A single glutamate, flanked by tryptophans and arginines, draws contacts from both chains of this antibody. It belongs to a DKNYY domain-containing protein from Stenotrophomonas, the target here. The starting binder is an antibody Fv, one heavy and one light variable domain.

Target sequence: MKHCRRGDQLQGVPEDPLYAVDDGNVYCDGKPLPGVDRASWRLLGGYFSGDGSRVYHLERKLQRVDAATWRWLEGSWSRDATQLFTMHLVGKDAGVRALHGFE

Starting binder, heavy then light: VH: EVKLQESGGGLVQPGGSLKLSCATSGFTFSEYSMYWVRQTPEKRLEWVAYILPDVDITYYPDTVKGRFTISRDNAKNTLYLQMSRLKSEDTAMYYCARSQRGVPFYYWGQGTTVTVSS VL: DIVLTQSPSSLSASLGDTITITCHASQNIYRGLSWYQQKPGNIPKLLIYKASSLQTGVPSRFSGSGSGTGFTLTISSLQPEDIATYYCQQYFYEPRTFGGGTKLEIK

The predicted pose of the binder on its target:
């Protein structure tokens, strides 16, 4: 079992051991969440997480999301006031992205 | 208490059509994703459709795409599955299911049997 | 589509045994895996979600483990009421898919 000692290095997240944190960063499956504010970061369900300004699915930041209105729907589906987001399943570029035309 | 009750199953000939209903109570129906799942006579479980709560988004596996249509009536708290061009392979017990905490099949109905046979 | 391969397809065990059932995913599903129990004549019942979280009301002799592609359901101190078919189910990717089931019998 991989654990980091409290208060010095990488520390596992109890709610989901896929995630780990240190003083300044958050990691999912060993990959850092780019630009995350460690202090305000929290899990949001469905492997979504955020810091009030940014929303991530796994280690990938959702592009052009309105974090203030964002909410999780189901699985990889989520939305903000103007956009619907889901997993893009094509090839090597799989990831959660906005789906056009649903506003 | 969450309740899901399917109805509308029966015997139908190949190529025929059938519409299943799932009456729900005990939760705010319009806020949840809903699913249809079937169990074949060989006891295999197969997902056959889902519908999201807030948007007109539905999804189907290739085995039923173009033949099955999931829909919901939020005013009646009822989920539907319209099945067309039925095949013998569609013979199964059909369950409706509701998600919770991101688990798609958290609550299950009692099922309704569809038999496609000459 | 994610293929889930369960092993074994059937299993016979004695009361009090500890048994394990495995579920292999064809690609990384992280911890998006659940286990269901279906007793003869009954509907499926959720046992475990998120690979290892025990559903309320499920006896603690059931446990789940794993992440990525390899997952295990363990039943300790096997009881007569554990006669059932067990299914794994992944919900990380669309479409949602099930394993083929493992039929457990008590000899």
């Amino acid at each position: 079992m991989k654990h980091c000692r409290r208060g010095d290095q990488l520390q596992g997240v109890p709610e989901d051991p896929l995630y780990a944190v240190d003083d300044g960063n958050v990691y999912c499956d060993g990959k850092p969440l780019p630009g995350v504010d460690r202090a305000s970061w929290r899990l949001l369900g469905g492997y979504f997480s955020g810091d009030g300004s940014r929303v991530y699915h796994l280690e990938r930041k959702l592009q052009r999301v309105d974090a203030a209105t964002w909410r999780w729907l189901e699985g990889s589906w989520s939305r903000d006031a103007t956009q619907l987001f889901t997993m893009h399943l094509v090839g090597k570029d799989a990831g959660v992205r906005a789906l056009h035309g649903f506003e | 208490e969450v309740k899901l009750q399917e109805s509308g199953g029966g015997l139908v000939q190949p190529g025929g059509s059938l519409k299943l209903s799932c009456a729900t109570s005990g939760f705010t129906f319009s806020e949840y994703s809903m699913y249809w799942v079937r169990q074949t006579p060989e006891k295999r479980l197969e997902w056959v459709a889902y519908i999201l709560p807030d948007v007109d988004i539905t999804y189907y596996p290739d085995t039923v795409k173009g033949r099955f249509t999931i829909s919901r009536d939020n005013a009646k708290n009822t989920l539907y599955l319209q099945m067309s061009r039925l095949k013998s392979e569609d013979t199964a017990m059909y369950y409706c299911a509701r998600s919770q905490r991101g688990v798609p099949f958290y609550y299950w109905g009692q099922g309704t049997t569809v038999t496609v046979s000459s | 589509d994610i293929v889930l391969t369960q092993s074994p397809s059937s299993l016979s065990a004695s009361l009090g045994d500890t048994i394990t059932i495995t579920c292999h995913a064809s690609q990384n599903i992280y911890r998006g895996l659940s286990w269901y129990q279906q007793k003869p004549g009954n509907i499926p019942k959720l046992l475990i979600y998120k690979a290892s979280s025990l559903q309320t009301g499920v006896p603690s002799r059931f446990s789940g483990s794993g992440s990525g592609t390899g997952f295990t359901l363990t039943i300790s101190s096997l009881q007569p009421e554990d006669i059932a078919t067990y299914y794994c189910q992944q919900y990380f990717y669309e479409p949602r898919t099930f394993g083929g089931g493992t039929k457990l019998e008590i000899k």

Residues are numbered straight along each chain. The glutamate is target Glu74. In the starting model, heavy Ser33, Tyr35, Leu52 and Ser99 and light Arg96 all touch it. Heavy Asp54 pairs with target Arg71, while light Tyr30 and Phe92 cover a greasier patch around target Leu58.

Every structure here, and every verdict on binding, comes from a structure prediction model's view of the interface; nothing is measured. Each round tests mutations on the baseline, the best design so far.

Round 1: heavy 54 and 55, light 92

The mutations are heavy Asp54→Glu + heavy Val55→Gln + light Phe92→Leu. In CDR-H2, Asp54 forms a salt bridge with target Arg71, and Val55 packs against Leu84 and Phe102. In CDR-L3, Phe92 covers target Tyr47, His57, Leu58 and Met87. Which better describes the triple variant: a stronger predicted binder than the baseline, or a weaker one?

Result: A stronger binder, by prediction, and it becomes the new baseline. Glu54 now bridges both Arg71 and Arg79, Gln55 has no lasting contact, and Leu92 keeps Leu58 and Met87 while its backbone hydrogen-bonds to Ser76. The whole pose shifts, and light Arg31 loses its salt bridge with target Asp16. Glutamate's longer acidic side chain probably helps it reach two arginines, but the three mutations can't be separated.

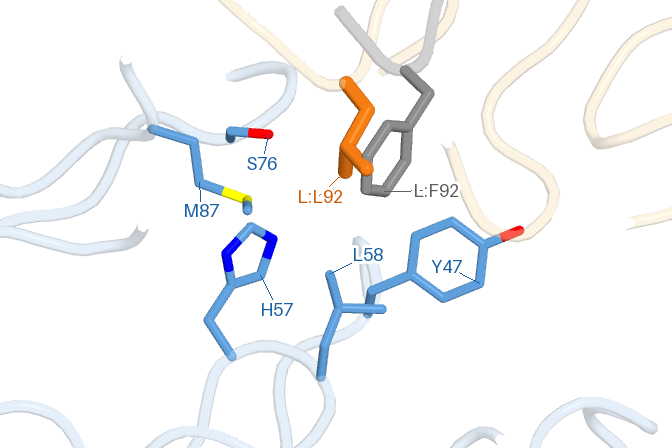
Light Phe92→Leu near target Tyr47, His57, Leu58, Ser76 and Met87, with the old side chain in gray, the new one in orange and the target's residues in blue. Only one of the repeated predictions is pictured each time, with dashes for its possible hydrogen bonds; some don't hold up in repeat predictions, and the text doesn't count them.

Round 2: heavy 33 and 99, light 93

Next come heavy Ser33→Asn + heavy Ser99→Asn + light Tyr93→Arg. Both serines, in CDR-H1 and CDR-H3, pack on target Glu74. Tyr93, in CDR-L3, lies against target Met87, His88 and Leu89. Do these mutations make the binder stick better to the target, as modelled?

Result: No, predicted binding gets much worse, and the baseline stands. Asn33 still packs on Glu74, but Asn99 hardly meets it, and Arg93 loses His88. Light Leu92 also loses its backbone hydrogen bond to Ser76. Swapping a tyrosine for a charged arginine may suit this partly greasy patch poorly, though the trio hides which change matters most.

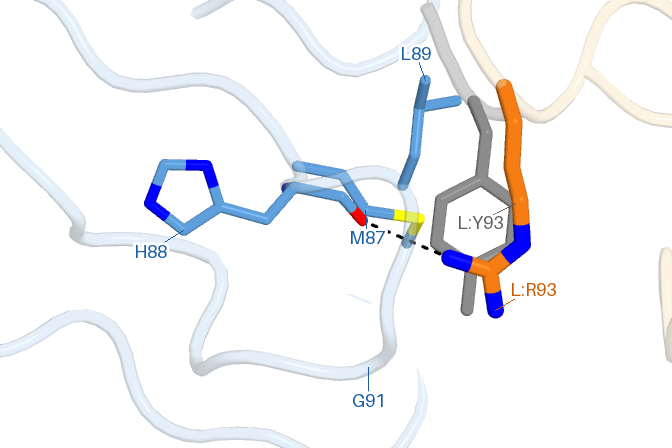
Light Tyr93→Arg beside target Met87, His88, Leu89 and Gly91.

Round 3: heavy 54, light 30 and 50

Here the mutations are heavy Glu54→Asp + light Tyr30→Met + light Lys50→Arg. Glu54 holds target Arg71 and Arg79. Tyr30, in CDR-L1, packs on target Leu18, Asp29, Leu58 and Glu59 and hydrogen-bonds to Glu59. Lys50, in CDR-L2, only grazes Tyr47. Is this variant likely to gain or lose affinity for the target?

Result: It is predicted to lose affinity, by a large margin, so the baseline is unchanged. The model no longer settles on a docked arrangement it trusts, so there are no new contacts to read. One plausible factor is that methionine can't replace tyrosine's hydrogen-bonding hydroxyl, but the other two mutations may contribute.

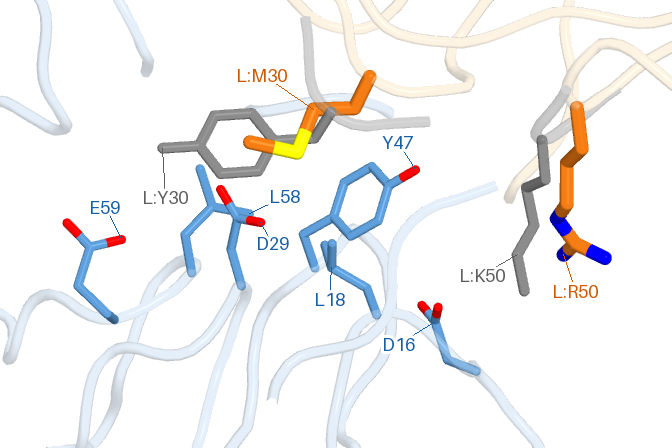
Light Tyr30→Met and Lys50→Arg with target Asp16, Leu18, Asp29, Tyr47, Leu58 and Glu59.

Round 4: light 92, 94 and 96

All three mutations fall in CDR-L3: light Leu92→Phe + light Glu94→Ser + light Arg96→Leu. Leu92 packs on target Leu58 and Met87, with a backbone hydrogen bond to Ser76. Glu94 packs on and hydrogen-bonds to Trp77, and pairs backbone to backbone with Met87. Arg96 forms a salt bridge with Glu74. Is the result a stronger or a weaker predicted binder than the baseline?

Result: A much weaker one, according to the model, and the baseline stays. Again no trustworthy docked arrangement emerges. Leucine can't supply arginine's positive charge opposite Glu74, which may contribute, but nothing here isolates that loss.

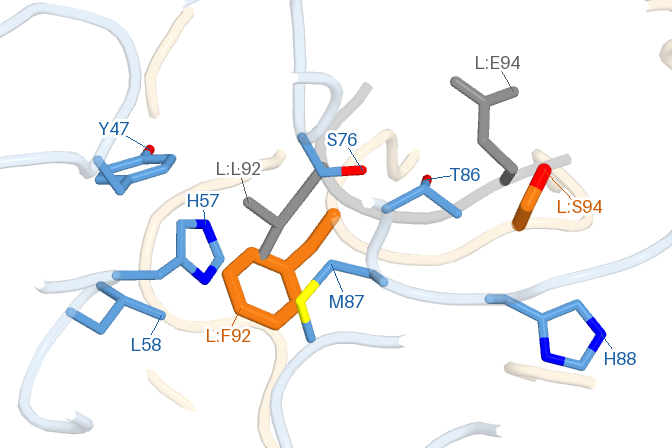
Light Leu92→Phe and Glu94→Ser around target Tyr47, His57, Leu58, Ser76, Thr86, Met87 and His88.

Round 5: heavy 59, light 93

Does heavy Tyr59→His + light Tyr93→Met improve predicted binding? Tyr59, in CDR-H2, packs on target Trp77 and His88 and hydrogen-bonds to His88. Light Tyr93 packs on Met87, His88 and Leu89.

Result: No, the model expects weaker binding, and the baseline holds. His59 makes no lasting contact with the target, while Met93 keeps Met87 and Leu89 but not His88. Histidine's smaller ring probably covers less of the surface than tyrosine's, though Met93 may share the blame.

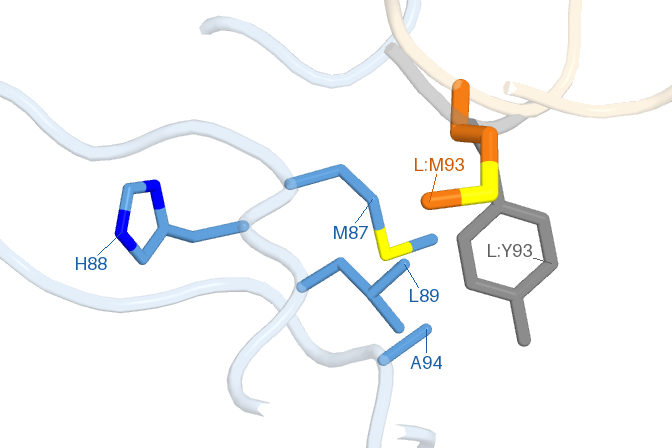
Light Tyr93→Met with target Met87, His88, Leu89 and Ala94.

Round 6: heavy 50 and 103, light 30

Assess heavy Tyr50→Arg + heavy Val103→Ile + light Tyr30→Val: is affinity likely to rise or fall? Tyr50, in CDR-H2, hydrogen-bonds to target Glu74 and packs on Trp77. Val103, in CDR-H3, has no lasting target contact. Light Tyr30 still covers Leu18, Asp29, Leu58 and Glu59, with its hydrogen bond to Glu59.

Result: Affinity is predicted to fall sharply, so the baseline is kept. Arg50 retains Trp77 but not the bond to Glu74. Val30 keeps only Leu18 and Leu58, and Ile103 touches nothing steadily. Valine is smaller than tyrosine and has no hydroxyl, which likely explains the contacts lost at position 30, if not the whole decline.

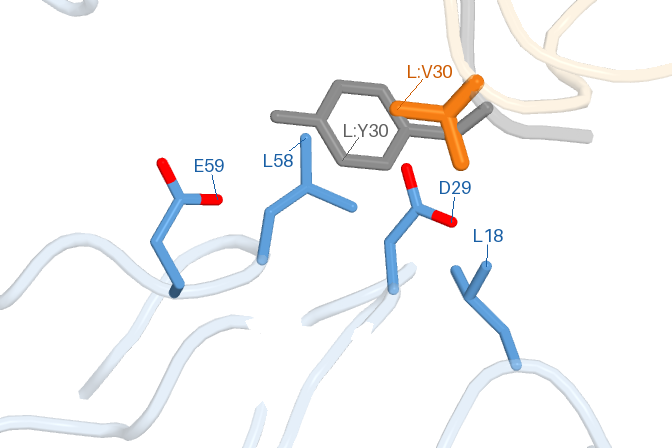
Light Tyr30→Val with target Leu18, Asp29, Leu58 and Glu59.

Round 7: heavy 33, 102 and 103

The mutations are heavy Ser33→His + heavy Gly102→Asn + heavy Val103→Glu. Ser33 packs on target Glu74, Gly102 in CDR-H3 only brushes Trp72, and Val103 has no lasting contact. Would this be a stronger or a weaker binder, as predicted?

Result: A far weaker one, on the model's reckoning, and the baseline remains. The docked arrangement is no longer reliable. The old contacts are too modest to explain so large a drop, and the mutations can't be told apart.

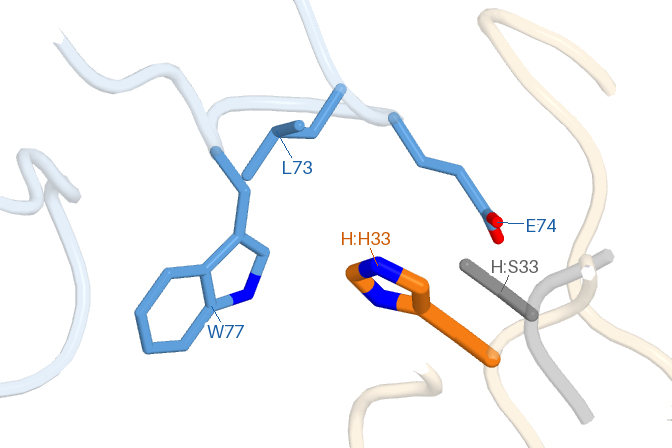
Heavy Ser33→His near target Leu73, Glu74 and Trp77.

Round 8: heavy 99 and 102, light 30

Do heavy Ser99→Tyr + heavy Gly102→Ala + light Tyr30→Asn make the modelled binder hold on better? Ser99 packs on target Glu74, Gly102 skims Trp72, and light Tyr30 has its broad contacts from Leu18 to Glu59.

Result: No, predicted binding is far worse, and the baseline doesn't change. The model finds no docked arrangement it can support. Asparagine is polar but lacks tyrosine's size and aromatic ring, a likely handicap at position 30; bulky Tyr99 could also be involved.

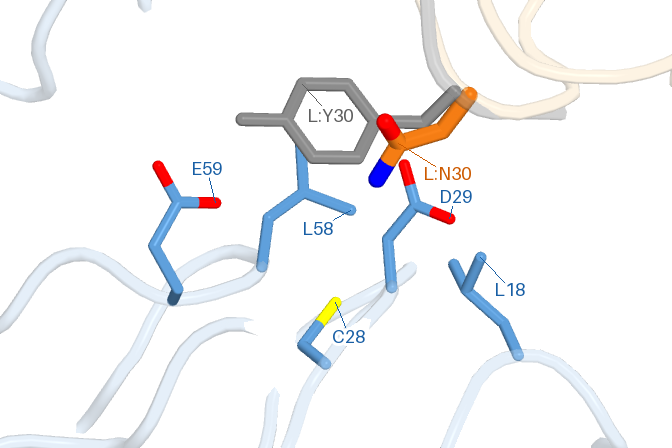
Light Tyr30→Asn beside target Leu18, Cys28, Asp29, Leu58 and Glu59.

Round 9: light 92 and 93

The pair is light Leu92→Phe + light Tyr93→Ser. Leu92 packs on target Leu58 and Met87 and bonds to Ser76 through its backbone; Tyr93 packs on Met87, His88 and Leu89. Is affinity likely to be gained or lost?

Result: Probably neither; predicted affinity stays about level, and the baseline is retained. Phe92 adds Tyr47 to Leu58 and Met87 but loses the bond to Ser76, while Ser93 has only slight contact with Met87 and Leu89. Phenylalanine's larger ring may offset some of what the small serine gives up.

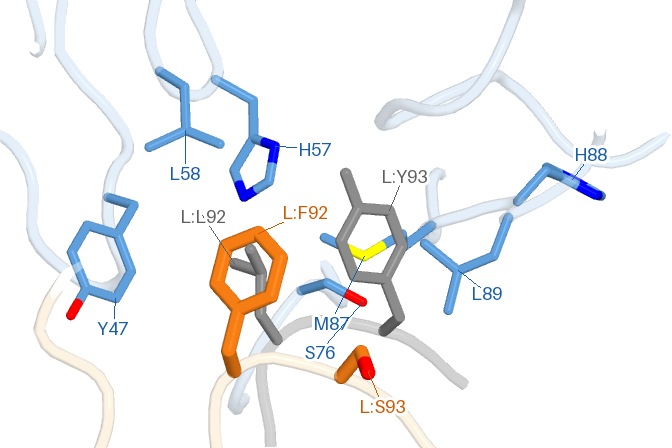
Light Leu92→Phe and Tyr93→Ser with target Tyr47, His57, Leu58, Ser76, Met87, His88 and Leu89.

Round 10: light 91

One mutation stands alone: light Tyr91→Asp, in CDR-L3. Tyr91 merely grazes target Ser76. Is the variant a stronger predicted binder than the baseline, or a weaker one?

Result: A stronger binder, the model predicts, and Asp91 joins the baseline. It hydrogen-bonds to target Tyr47, while neighboring Leu92 now packs there too. A compact, polar acid probably suits tyrosine's hydroxyl, and with no other mutation present, the predicted gain belongs to this one.

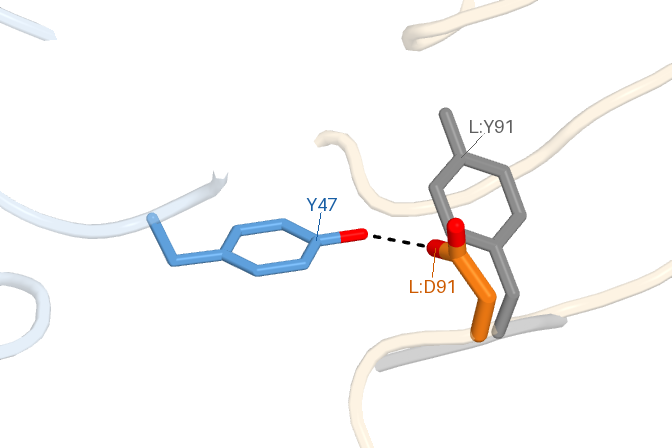
Light Tyr91→Asp facing target Tyr47.

Round 11: heavy 99, light 31 and 96

Now heavy Ser99→Arg + light Arg31→Met + light Arg96→Tyr. Ser99 hydrogen-bonds to target Glu74, Arg31 in CDR-L1 packs on Pro17 and Leu18, and Arg96 bridges to Glu74. Does this trio improve modelled binding?

Result: No, it is predicted to bind less well, and the baseline stays. Yet Arg99 gains a salt bridge with Glu74 and packs on Trp72, Met31 keeps Pro17 and Leu18, and Tyr96 hydrogen-bonds to Glu74 and the backbone of Gly75. The pose shifts and Leu92's backbone bond to Ser76 disappears, but these contacts don't clearly explain the decline.

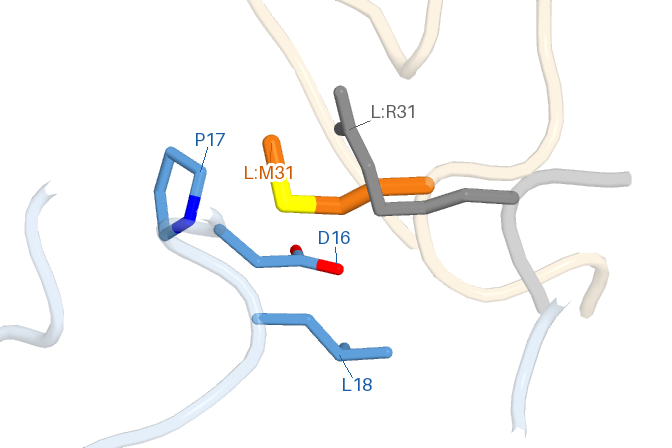
Light Arg31→Met with target Asp16, Pro17 and Leu18.

Round 12: light 94 and 95

Consider light Glu94→Pro + light Pro95→Ser, neighbors in CDR-L3. Glu94 packs on and hydrogen-bonds to target Trp77 and pairs with Met87 through the backbone. Pro95 has no lasting contact. Is affinity for the target likely to go up or down?

Result: Up, the prediction says, and both mutations enter the baseline. Pro94 packs on Trp77, Thr86 and Met87; Ser95 still touches nothing steadily. The gain comes even though Arg96 loses its salt bridge with Glu74 and Glu54 lets go of Arg79. Nonpolar proline probably suits the tryptophan and methionine, though Ser95 may also play a part.

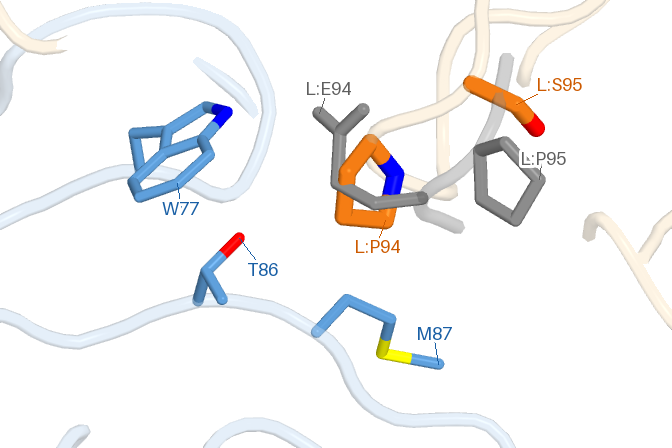
Light Glu94→Pro and Pro95→Ser near target Trp77, Thr86 and Met87.

Round 13: heavy 35, light 28 and 32

Would heavy Tyr35→Phe + light Asn28→Asp + light Gly32→Trp give a stronger or a weaker predicted binder? All three old residues are marginal: Tyr35 skims target Glu74, while Asn28 and Gly32, both in CDR-L1, lie near Asp29 and Tyr47.

Result: A weaker one, as modelled, so the baseline is kept. Trp32 packs on Gly46, Tyr47 and Gly75, and Phe35 still only skims Glu74. Asp28, however, places a negative charge near target Asp29, where repulsion is a plausible cost. Heavy Ser33 and Ser99 also lose their hydrogen bonds to Glu74, so the cause remains shared.

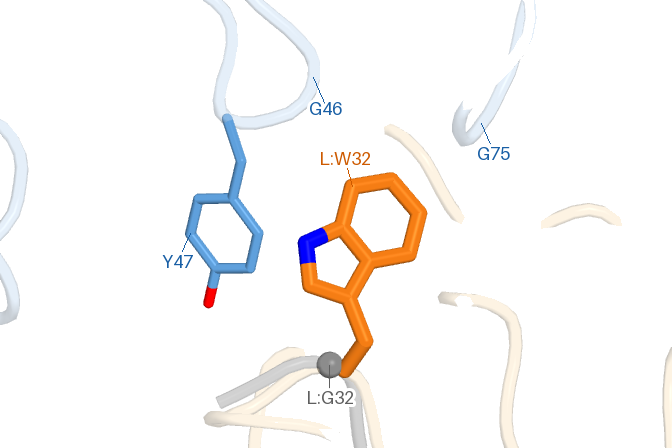
Light Gly32→Trp against target Gly46, Tyr47 and Gly75.

Round 14: heavy 33 and 101

Do heavy Ser33→Pro + heavy Arg101→Gly make the binder stick better, by prediction? Ser33 packs on and hydrogen-bonds to target Glu74; Arg101, in CDR-H3, just reaches Trp72.

Result: No, predicted binding stays roughly where it was, and so does the baseline. Pro33 still packs on Glu74 without the hydrogen bond, and Gly101 remains at the fringe of Trp72. Proline is small enough to keep the packing, which may be why little changes.

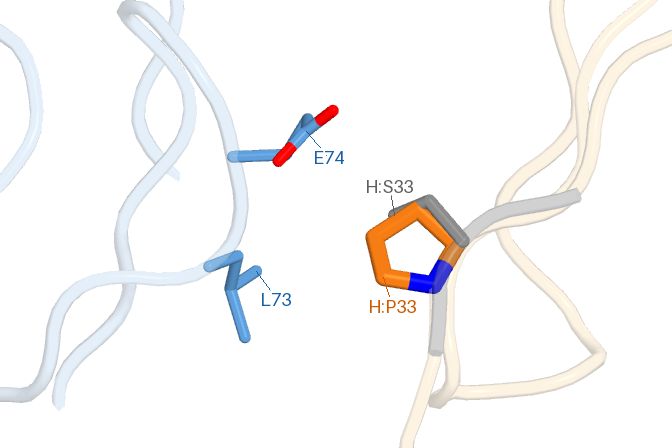
Heavy Ser33→Pro beside target Leu73 and Glu74.

Round 15: heavy 52 and 102

The mutations are heavy Leu52→Tyr + heavy Gly102→Leu. Leu52, in CDR-H2, packs on target Glu74 and Trp77, while Gly102 barely meets Trp72 and Glu74. Is the variant likely to gain or lose affinity?

Result: It is expected to lose affinity, and the baseline stands. Tyr52 moves to Leu73 and Leu84 and hydrogen-bonds to Arg79, and Leu102 packs on Trp72. Those gains don't compensate in the model. Bulkier tyrosine gives up Leu52's packing on Trp77, a likely cost, though Leu102 may matter too.

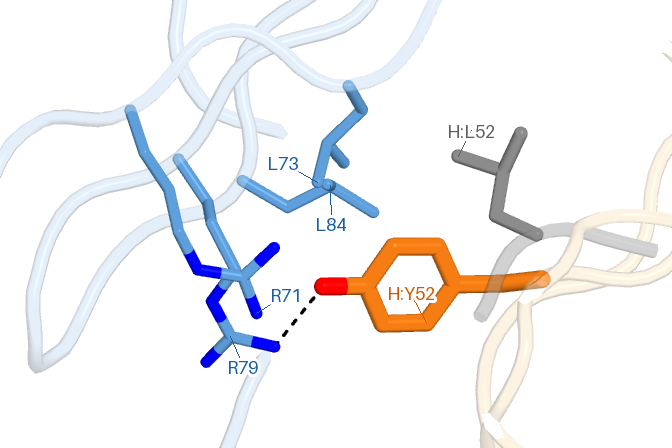
Heavy Leu52→Tyr with target Arg71, Leu73, Arg79 and Leu84, the old binder laid onto the new pose.

The best design

The overall best is the design from round 12, predicted to bind far better than the start. It carries heavy Asp54→Glu + heavy Val55→Gln + light Phe92→Leu + light Tyr91→Asp + light Glu94→Pro + light Pro95→Ser.

Final binder, heavy then light: VH: EVKLQESGGGLVQPGGSLKLSCATSGFTFSEYSMYWVRQTPEKRLEWVAYILPEQDITYYPDTVKGRFTISRDNAKNTLYLQMSRLKSEDTAMYYCARSQRGVPFYYWGQGTTVTVSS VL: DIVLTQSPSSLSASLGDTITITCHASQNIYRGLSWYQQKPGNIPKLLIYKASSLQTGVPSRFSGSGSGTGFTLTISSLQPEDIATYYCQQDLYPSRTFGGGTKLEIK

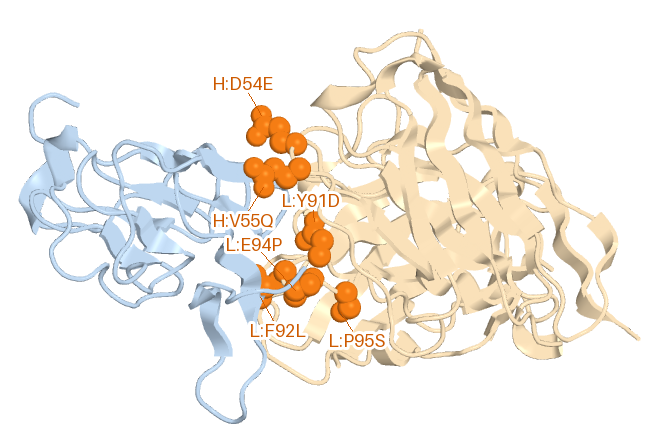
The whole final complex, with the target in pale blue, the binder in pale orange and the side chains that differ from the start as orange spheres.

What this target wants from a binder

The predictions favor a heavy chain that meets Glu74 with small side chains. Serine serves at positions 33 and 99, and proline is tolerated at 33; variants with larger residues at either position fare worse, always alongside other mutations. Nearby, Leu52, Tyr50 and Tyr59 supply greasy or aromatic cover for Trp77, and Glu54 offers negative charge to Arg71.

On the light chain, Tyr30 looks hardest to replace. Methionine, valine and asparagine all appear in much weaker predicted variants, so a large aromatic residue that can hydrogen-bond to Glu59 seems best, although no round tests it alone. Asp91, facing Tyr47, has the clearest support because it was tested by itself. Position 92 wants a greasy side chain, leucine or perhaps phenylalanine, over Leu58 and Met87. Proline at 94 suits Trp77 and Met87, with some credit possibly due to Ser95.

The predictions advise against shrinking Tyr30, bulking up around Glu74, or placing negative charge near Asp29. They also warn that a new contact, even a salt bridge, doesn't guarantee a better predicted binder.